# Reshaping a nanobody against NusB

A lone tryptophan stands out in a mostly helical site on NusB, the transcription antitermination protein of Nitrobacter winogradskyi and the target of this nanobody. Every structure and binding effect here is computed, not measured.

Target sequence: MADIKASIDRKANRRGAARLAAVQALYQMEIGGAGINDVFAEFDSHWLGNEVEGDRYLPAEAAFFRDVVAGVVRDQVRIDPLIDDALSKSWPLKRVAAILRAVLRAGSYELEHRKDVPARVVVSEYVDVAHAFVEKDEAGMVNAVLDQIARRFRTGEFARG

Starting nanobody: EVQLVESGGGLVQPGRSLTLSCAASGFSIDGKAMGWYRQAPGKQRELVAAIIAKYIYYIDSVRGRFTISRDNAKNSIYLQMNSLRPEDTALYYCARLLGLLVLNGEGAYWGQGTQVTVSS

Backbone model:
Amino acid sequence: MADIKASIDRKANRRGAARLAAVQALYQMEIGGAGINDVFAEFDSHWLGNEVEGDRYLPAEAAFFRDVVAGVVRDQVRIDPLIDDALSKSWPLKRVAAILRAVLRAGSYELEHRKDVPARVVVSEYVDVAHAFVEKDEAGMVNAVLDQIARRFRTGEFARG
Amino acid sequence: EVQLVESGGGLVQPGRSLTLSCAASGFSIDGKAMGWYRQAPGKQRELVAAIIAKYIYYIDSVRGRFTISRDNAKNSIYLQMNSLRPEDTALYYCARLLGLLVLNGEGAYWGQGTQVTVSS
């Protein structure tokens, strides 16, 4: 029982680190103009000194990272209007800080396409990433937007309240 | 408003230690992405260590020698630098990170920096 729990906890930490890396990659692509192959190469070289397994990510976490980044790039034209609809009319997505756009895009993609984790957990993980960079009000906006996106794509998880 | 004040730099011999401090005012550091950057003469500013969400990052050249820490009660972060080398000579900056900037700290609030010089 303890051994199984410890293994699960390590997997959760690796997935969380992969989420942070995906948000980082999307941010760099938007602000710095980096191409997707450039950010994948940087991820493989571990230039942030990632905390998962020391030298490298395990294959599953690398696959998750690549899926989220590529998925956002592929789906952004469709994802952005959904995020805009969830935002306040006075705060369109283009006026939101670039780091928060990356968080909202990655979170929205995961909520739609990676249903192996409960929506509430996914939302909480991305809110924590946002809070590292912004104040409570902006982190609260991330929570509200991703909750609305979750209700759109995860209806079975919200049917009973 | 937002201020970051670094201290603890100095001239030291190789192999010695220093502790850098960064006192923040105008915001709470609790939960915020914070980091230490350094800039050697003629080089670009580079990340040294960061606390981002629940994760701590170091560049490879300092891993095992440097330790970043946070003290929310004092609204401060620290960089414990052990086994200093001449290559660690740089102006060290405390930063509040506003984005995931790993090379030059774009969009961060910066202090004025504290000079660390390691010379034999």

Numbering is sequential along each chain and follows no antibody scheme. Each candidate is compared with the reference, the best design so far, which is initially the starting nanobody.

## K32T and Y57N

What happens when a CDR1 lysine and a CDR2 tyrosine become small, neutral residues?

Result: By the model, binding is about equally likely, and the reference stays. Binder Thr32 loses the lysine's salt bridge to target Glu135, while binder Asn57 hydrogen-bonds to the backbone of target Val73. The nanobody sits differently, so the tie says little about that bridge's value.

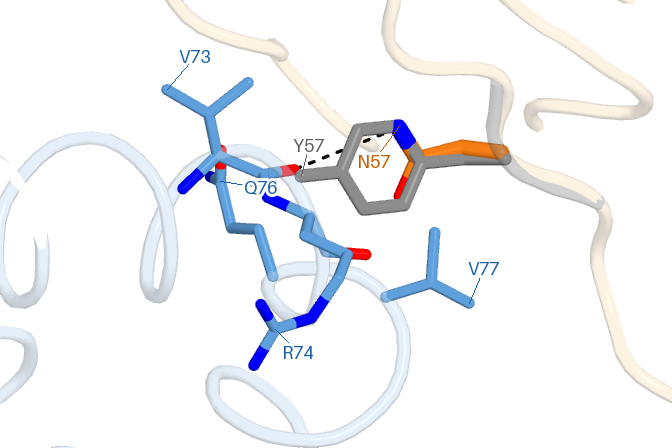
Y57N near target Val73 and Val77, with the old binder overlaid on the new pose: old side chain gray, new orange, target residues blue. In every panel, a dashed line is a polar contact in that particular model; the discussion ignores those that don't recur across predictions.

## A33F and L101M

How does a CDR1 phenylalanine fare alongside a CDR3 methionine?

Result: The candidate is predicted less likely to bind and cannot be placed reliably. Binder Ala33 lies against target Ala132 and Phe133, bonding backbone to backbone with the former, so a ring may not fit. Binder Leu101 has no steady contact, but its replacement could also contribute.

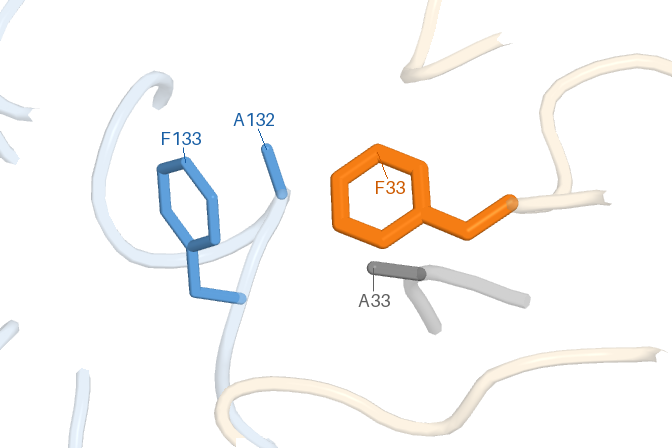
A33F with target Ala132 and Phe133.

## K32N and L97I

What follows from removing a CDR1 charge and moving a CDR3 side chain's branch?

Result: Binding becomes less likely in the model, with no dependable pose. Asparagine cannot reproduce binder Lys32's salt bridge to target Glu135, and binder Leu97 only grazes target Ala132 and Phe133. Since the K32T candidate ties, lost charge is an incomplete explanation.

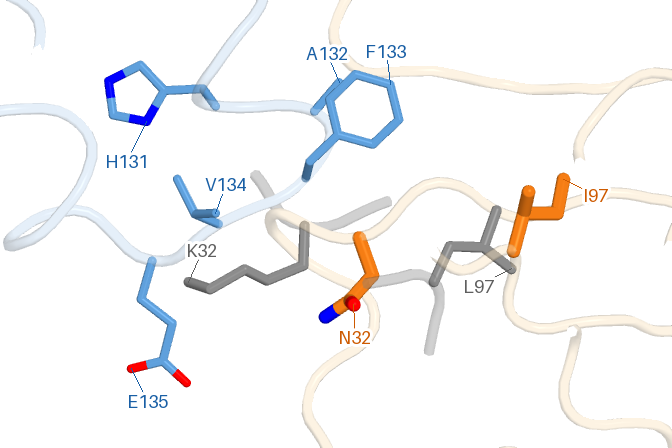
K32N and L97I beside target Ala132, Phe133 and Glu135.

## L97F and L100Y

What if two CDR3 leucines turn aromatic?

Result: The model finds this candidate less likely to bind and leaves its position uncertain. Binder Leu100 nestles among target Leu20, Val23, Gln24, Ile99 and Phe133. Added rings may crowd this largely nonpolar patch.

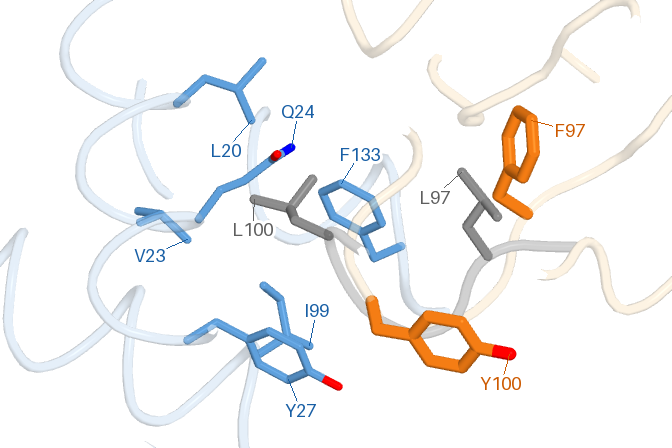
L100Y and L97F near target Leu20, Gln24 and Phe133.

## K32Y, Y55W, Y58M and L97N

How do replacements across all three loops fare?

Result: Predicted binding is less likely, and no clear pose emerges. The changes remove binder Lys32's charge and enlarge binder Tyr55, which hydrogen-bonds to the target backbone at Asn13 and Ala17. No single cause can be separated out.

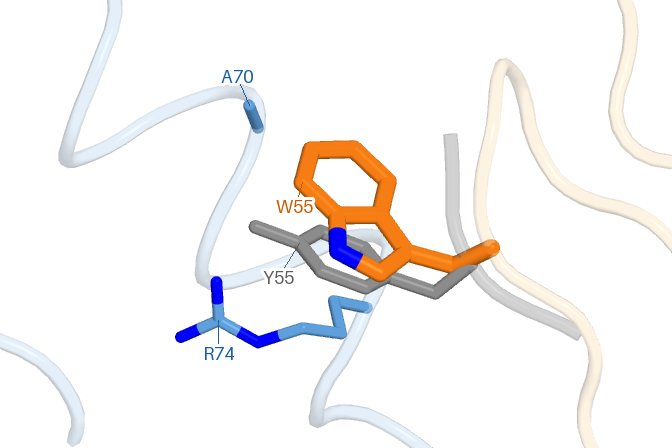
Y55W near target Ala70 and Arg74, with the old binder overlaid on the new pose.

## D30L, G31S, Y57N and L100V

What comes of altering CDR1 while shrinking binder positions 57 and 100?

Result: The modelled likelihood of binding is about unchanged, so the reference stays. Binder Asp30, Gly31 and Tyr57 only brush the target, and valine keeps position 100 nonpolar. Without a trustworthy pose, contacts cannot explain the tie.

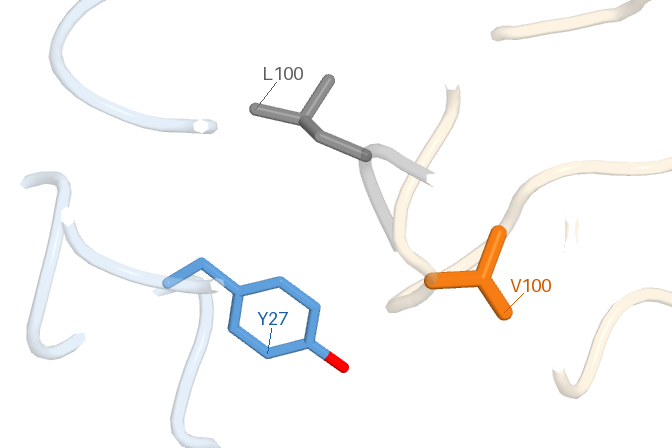
L100V near target Tyr27, with the old binder overlaid on the new pose.

## A53I and K54R

What happens when two CDR2 neighbors grow larger?

Result: This candidate is more likely to bind, by the model, and becomes the reference. Where the old residues scarcely reach the target, binder Ile53 rests against target Asp128 and Val129, and binder Arg54 forms a hydrogen bond with target Asn13 and a salt bridge with Glu125. Extra nonpolar surface and arginine's reach plausibly help, though neither is tested alone.

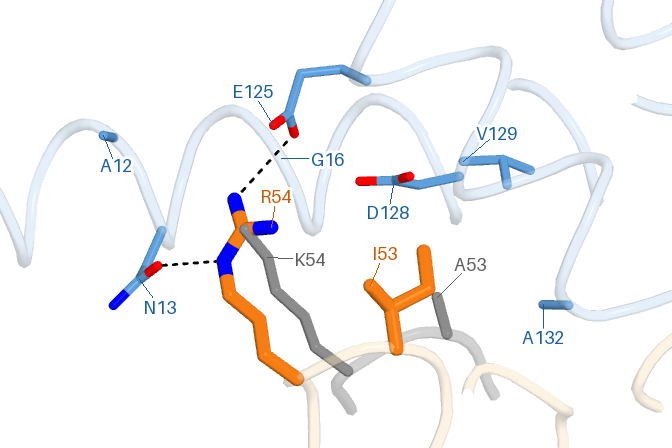
K54R and A53I with target Asn13, Glu125, Asp128 and Val129.

## Y57S and L100I

How does a CDR2 serine combine with a CDR3 isoleucine?

Result: The pair makes predicted binding less likely. Binder Ser57 trades tyrosine's contact with target Leu20 for hydrogen bonds to the target backbone at His46, Trp47 and Leu48. Binder Ile100 gains other neighbors but loses target Tyr27 and Gln28, and binder Leu101 leaves target Trp47. These losses may outweigh the new bonds.

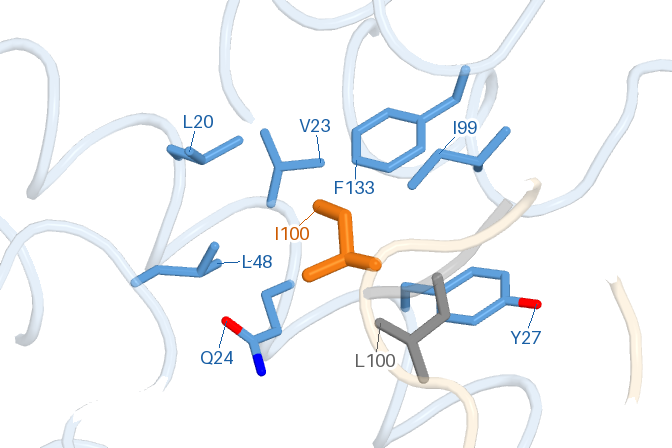
L100I among target Val23, Gln24, Leu48 and Phe133.

## Y55Q and R96K

What if a CDR2 ring becomes an amide and a CDR3 arginine becomes lysine?

Result: The model rates binding about as likely as before, and neither replacement is kept. Binder Gln55 still meets target Ala17 and Leu20 and hydrogen-bonds to the Asn13 backbone, while binder Lys96 preserves the salt bridge to target Glu135. Both appear to cover their predecessors' roles.

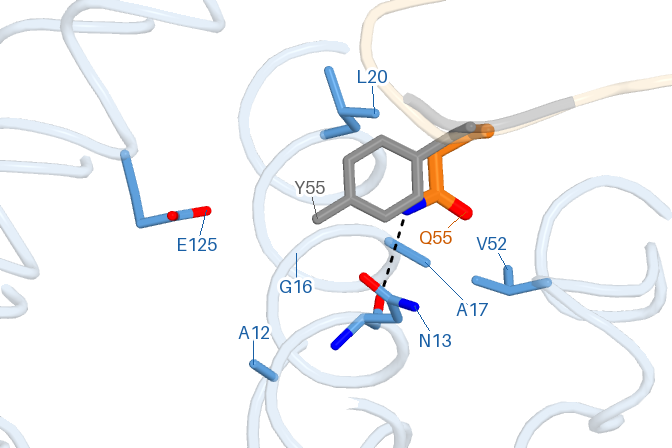
Y55Q beside target Asn13, Ala17 and Leu20.

## Y57S and G99L

How does the CDR2 serine fare when a CDR3 glycine becomes leucine?

Result: This candidate is far less likely to bind in the prediction, with no reliable placement. Binder Gly99 lightly touches target Ile99 and Phe133, so leucine may crowd that spot or restrict the loop's shape.

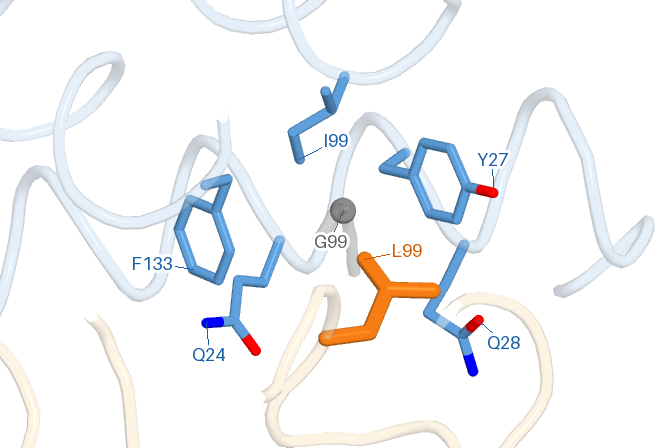
G99L near target Gln24, Ile99 and Phe133, with the old binder overlaid on the new pose.

## Y57S and L103K

What if that serine comes with a CDR3 lysine?

Result: Binding is more likely, by the model, and both replacements enter the reference. Binder Ser57 exchanges ring contacts with target Leu20 and Trp47 for a hydrogen bond to the Gly49 backbone. Binder Lys103 lies against target His46, where leucine had no steady partner. The differing outcomes with Y57S suggest that its companions matter.

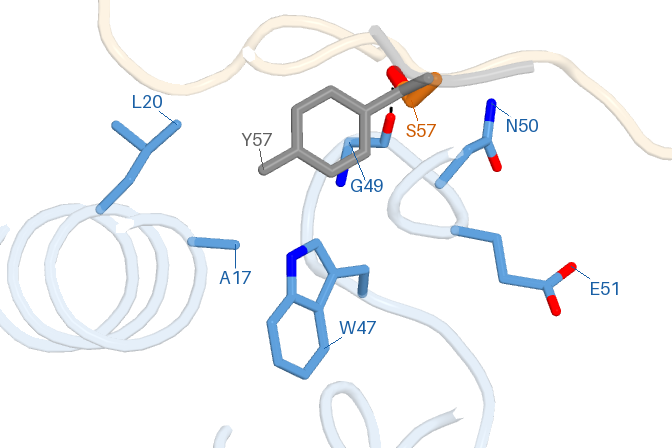
Y57S with target Leu20, Trp47 and Gly49.

## G99N, L100I, V102A and A108S

What does a broader rewrite of CDR3 do?

Result: Predicted binding is about equally likely, leaving the reference in place. In a shifted pose, binder Asn99 meets target Gln24 and binder Ile100 bonds through its backbone to target His46. Binder Asp30 gains a salt bridge to target Lys136, perhaps offsetting binder Ala33's lost hold on target Ala132 and Phe133.

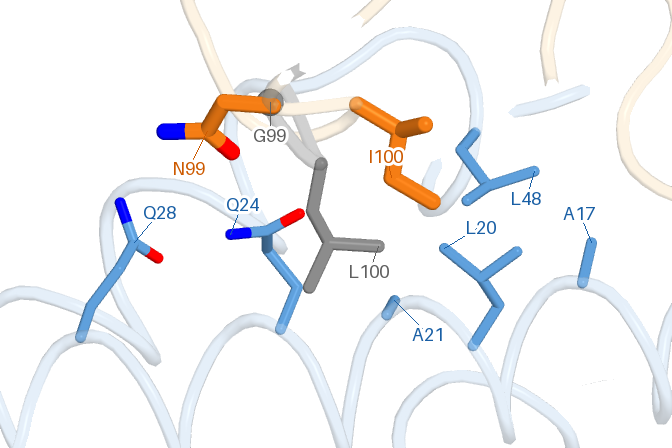
L100I and G99N near target Leu20, Ala21 and Gln24, with the old binder overlaid on the new pose.

## G99N and V102A

How do just these two CDR3 replacements fare?

Result: Together they leave the nanobody less likely to bind in the model. Binder Asn99 adds a hydrogen bond to target Gln28, but the pose shifts and binder Ala33 again loses its backbone bond to target Ala132. The new bond may not repay that rearrangement.

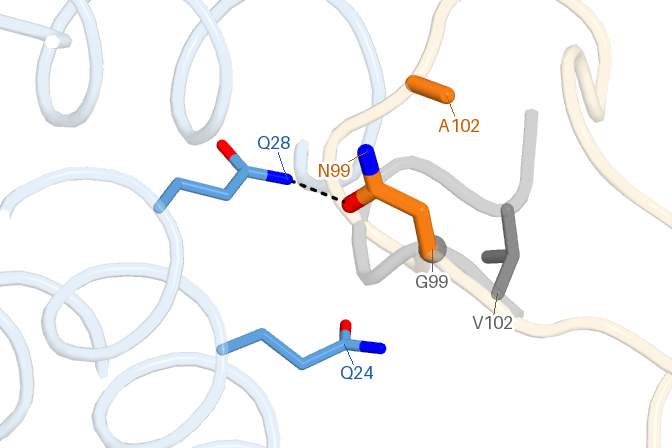
G99N and V102A with target Gln24 and Gln28, the old binder overlaid on the new pose.

## I56N, S57L, Y58V and E106I

What follows from rewriting part of CDR2 and removing a CDR3 charge?

Result: The computed chance of binding falls. As the pose shifts, binder Leu57 meets target Trp47, Leu48 and Val52 but lacks serine's bond to Gly49. Binder Ile106 loses glutamate's hydrogen bond to target Tyr27. Nonpolar contact may compensate poorly for those bonds.

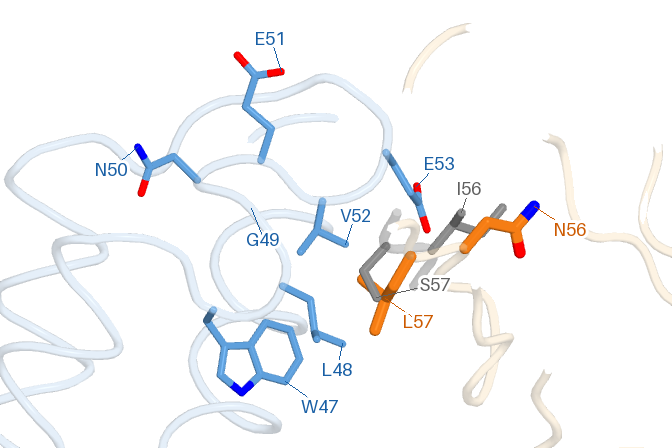
S57L and I56N near target Trp47, Leu48, Val52 and Glu53.

## R54L, I56W, S57N and I59H

What happens with this set, confined to CDR2?

Result: The model makes binding far less likely and gives no convincing pose. Leucine cannot supply binder Arg54's polar links to target Asn13 and Glu125, a plausible cause that the other replacements leave unproven.

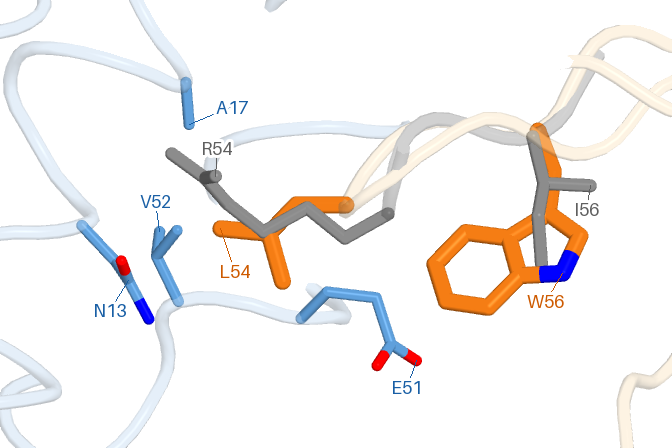
R54L and I56W near target Asn13 and Glu51, with the old binder overlaid on the new pose.

## L100I and V102A

How do two conservative CDR3 replacements fare?

Result: The candidate is predicted far less likely to bind. Binder Ile100 keeps most of leucine's neighbors but loses target Tyr27 and the hydrogen bond to Gln24, while binder Ala102 settles against target Leu48. Binder Lys32 also loses its bond to target His131. These changes hardly explain so large a drop.

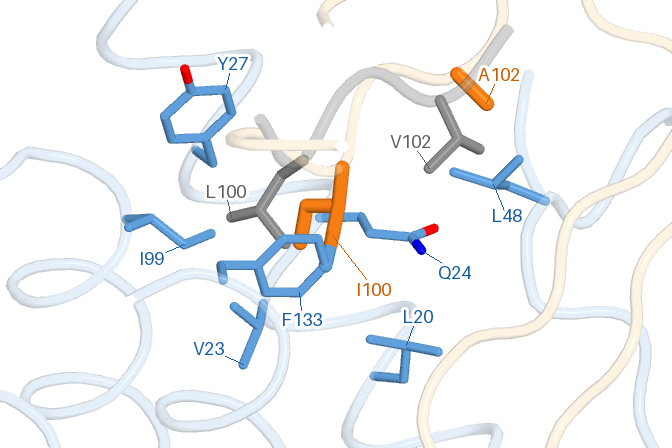
L100I and V102A among target Gln24, Tyr27, Leu48 and Phe133.

## L100I and K103P

What if the isoleucine comes with a CDR3 proline?

Result: By the model, binding is less likely. Binder Ile100 keeps the backbone bond to target Gln24 in a shifted pose, but binder Pro103 loses lysine's contact with target His46. Proline's rigid backbone may redirect the loop.

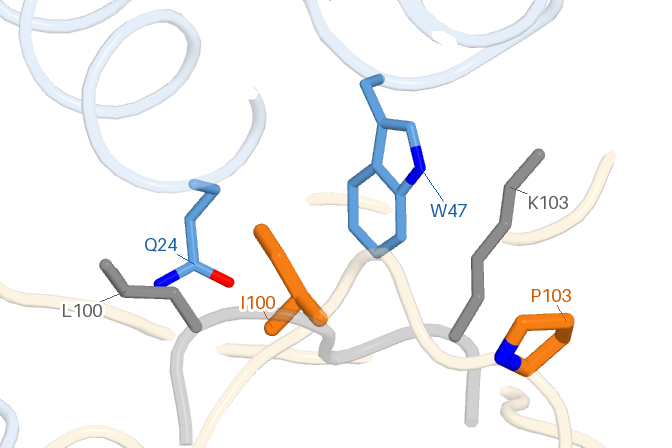
L100I and K103P with target Gln24 and Trp47, the old binder overlaid on the new pose.

## I29V, G99N, L100I and G107A

How do binder Asn99 and Ile100 fare with small changes in CDR1 and later in CDR3?

Result: The model finds this candidate more likely to bind, making it the reference. The pose shifts, and binder Asn99 reaches target Tyr27 and hydrogen-bonds to Gln28, contacts glycine lacks. Binder Ile100 leaves target Val23, Ile99 and Phe133 for Leu48, its backbone bonding to target Gln24 and His46. Binder Val29 and Ala107 make no steady contact, so any contribution is probably indirect.

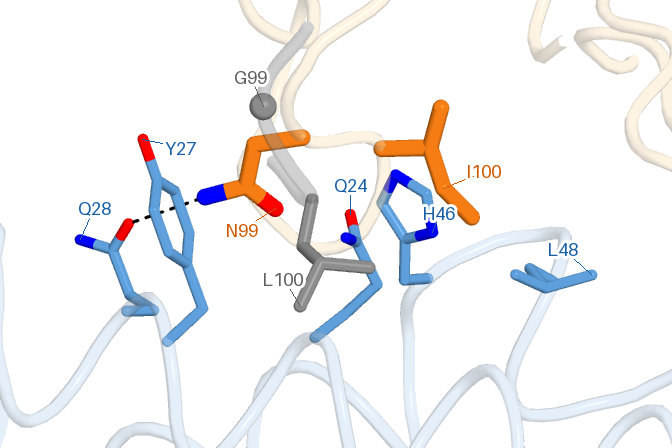
L100I and G99N with target Gln24, Tyr27, Gln28 and His46, the old binder overlaid on the new pose.

## N99G and I100L

What happens when binder positions 99 and 100 revert?

Result: Reversal makes binding less likely in the model, so the reference stays. Hydrogen bonds from these positions to target Gln28 and His46 disappear, as does binder Leu98's backbone bond to target Gln24. This supports Asn99 and Ile100 as a pair in this background, without separating them.

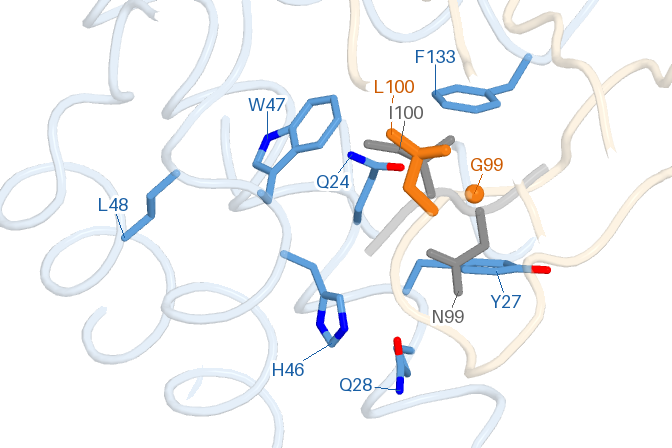
I100L and N99G near target Gln24, Gln28, His46 and Trp47.

## What the predictions favor

The best design carries I29V, A53I, K54R, Y57S, G99N, L100I, L103K and G107A. It is predicted far more likely to bind than the start, with moderate confidence in its interface.

Final nanobody: EVQLVESGGGLVQPGRSLTLSCAASGFSVDGKAMGWYRQAPGKQRELVAAIIIRYISYIDSVRGRFTISRDNAKNSIYLQMNSLRPEDTALYYCARLLNILVKNGEAAYWGQGTQVTVSS

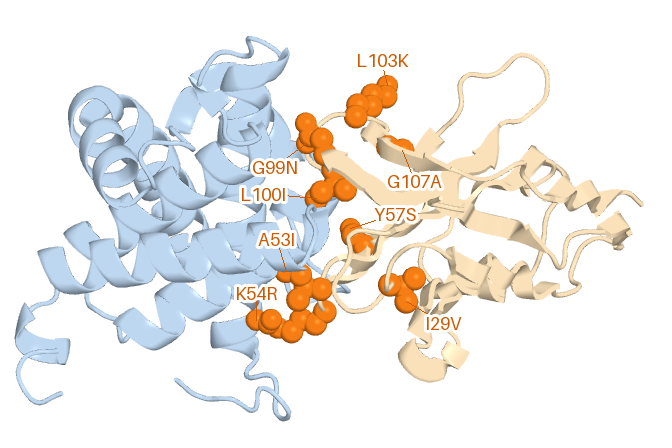
The final complex, with the target pale blue, the binder pale orange and side chains that differ from the start as orange spheres.

In CDR1 and CDR2, the predictions favor a small binder Ala33 against target Ala132 and Phe133, a nonpolar Ile53 against target Val129, and a small polar Ser57 beside target Trp47. Positive binder residues at 54, 63 and 96 face target Glu125, Glu51 and Glu135, respectively.

In CDR3, they favor an amide at 99 paired with isoleucine at 100, in a loop that hydrogen-bonds to target Gln24, Gln28 and His46 and sets nonpolar binder Leu101 against target Val39 and Phe43.

They disfavor candidates with aromatic rings at binder positions 33, 97 or 100, leucine at 54 or 99, or proline at 103. Each of these comes with other replacements, so the warnings apply most firmly to the combinations tried.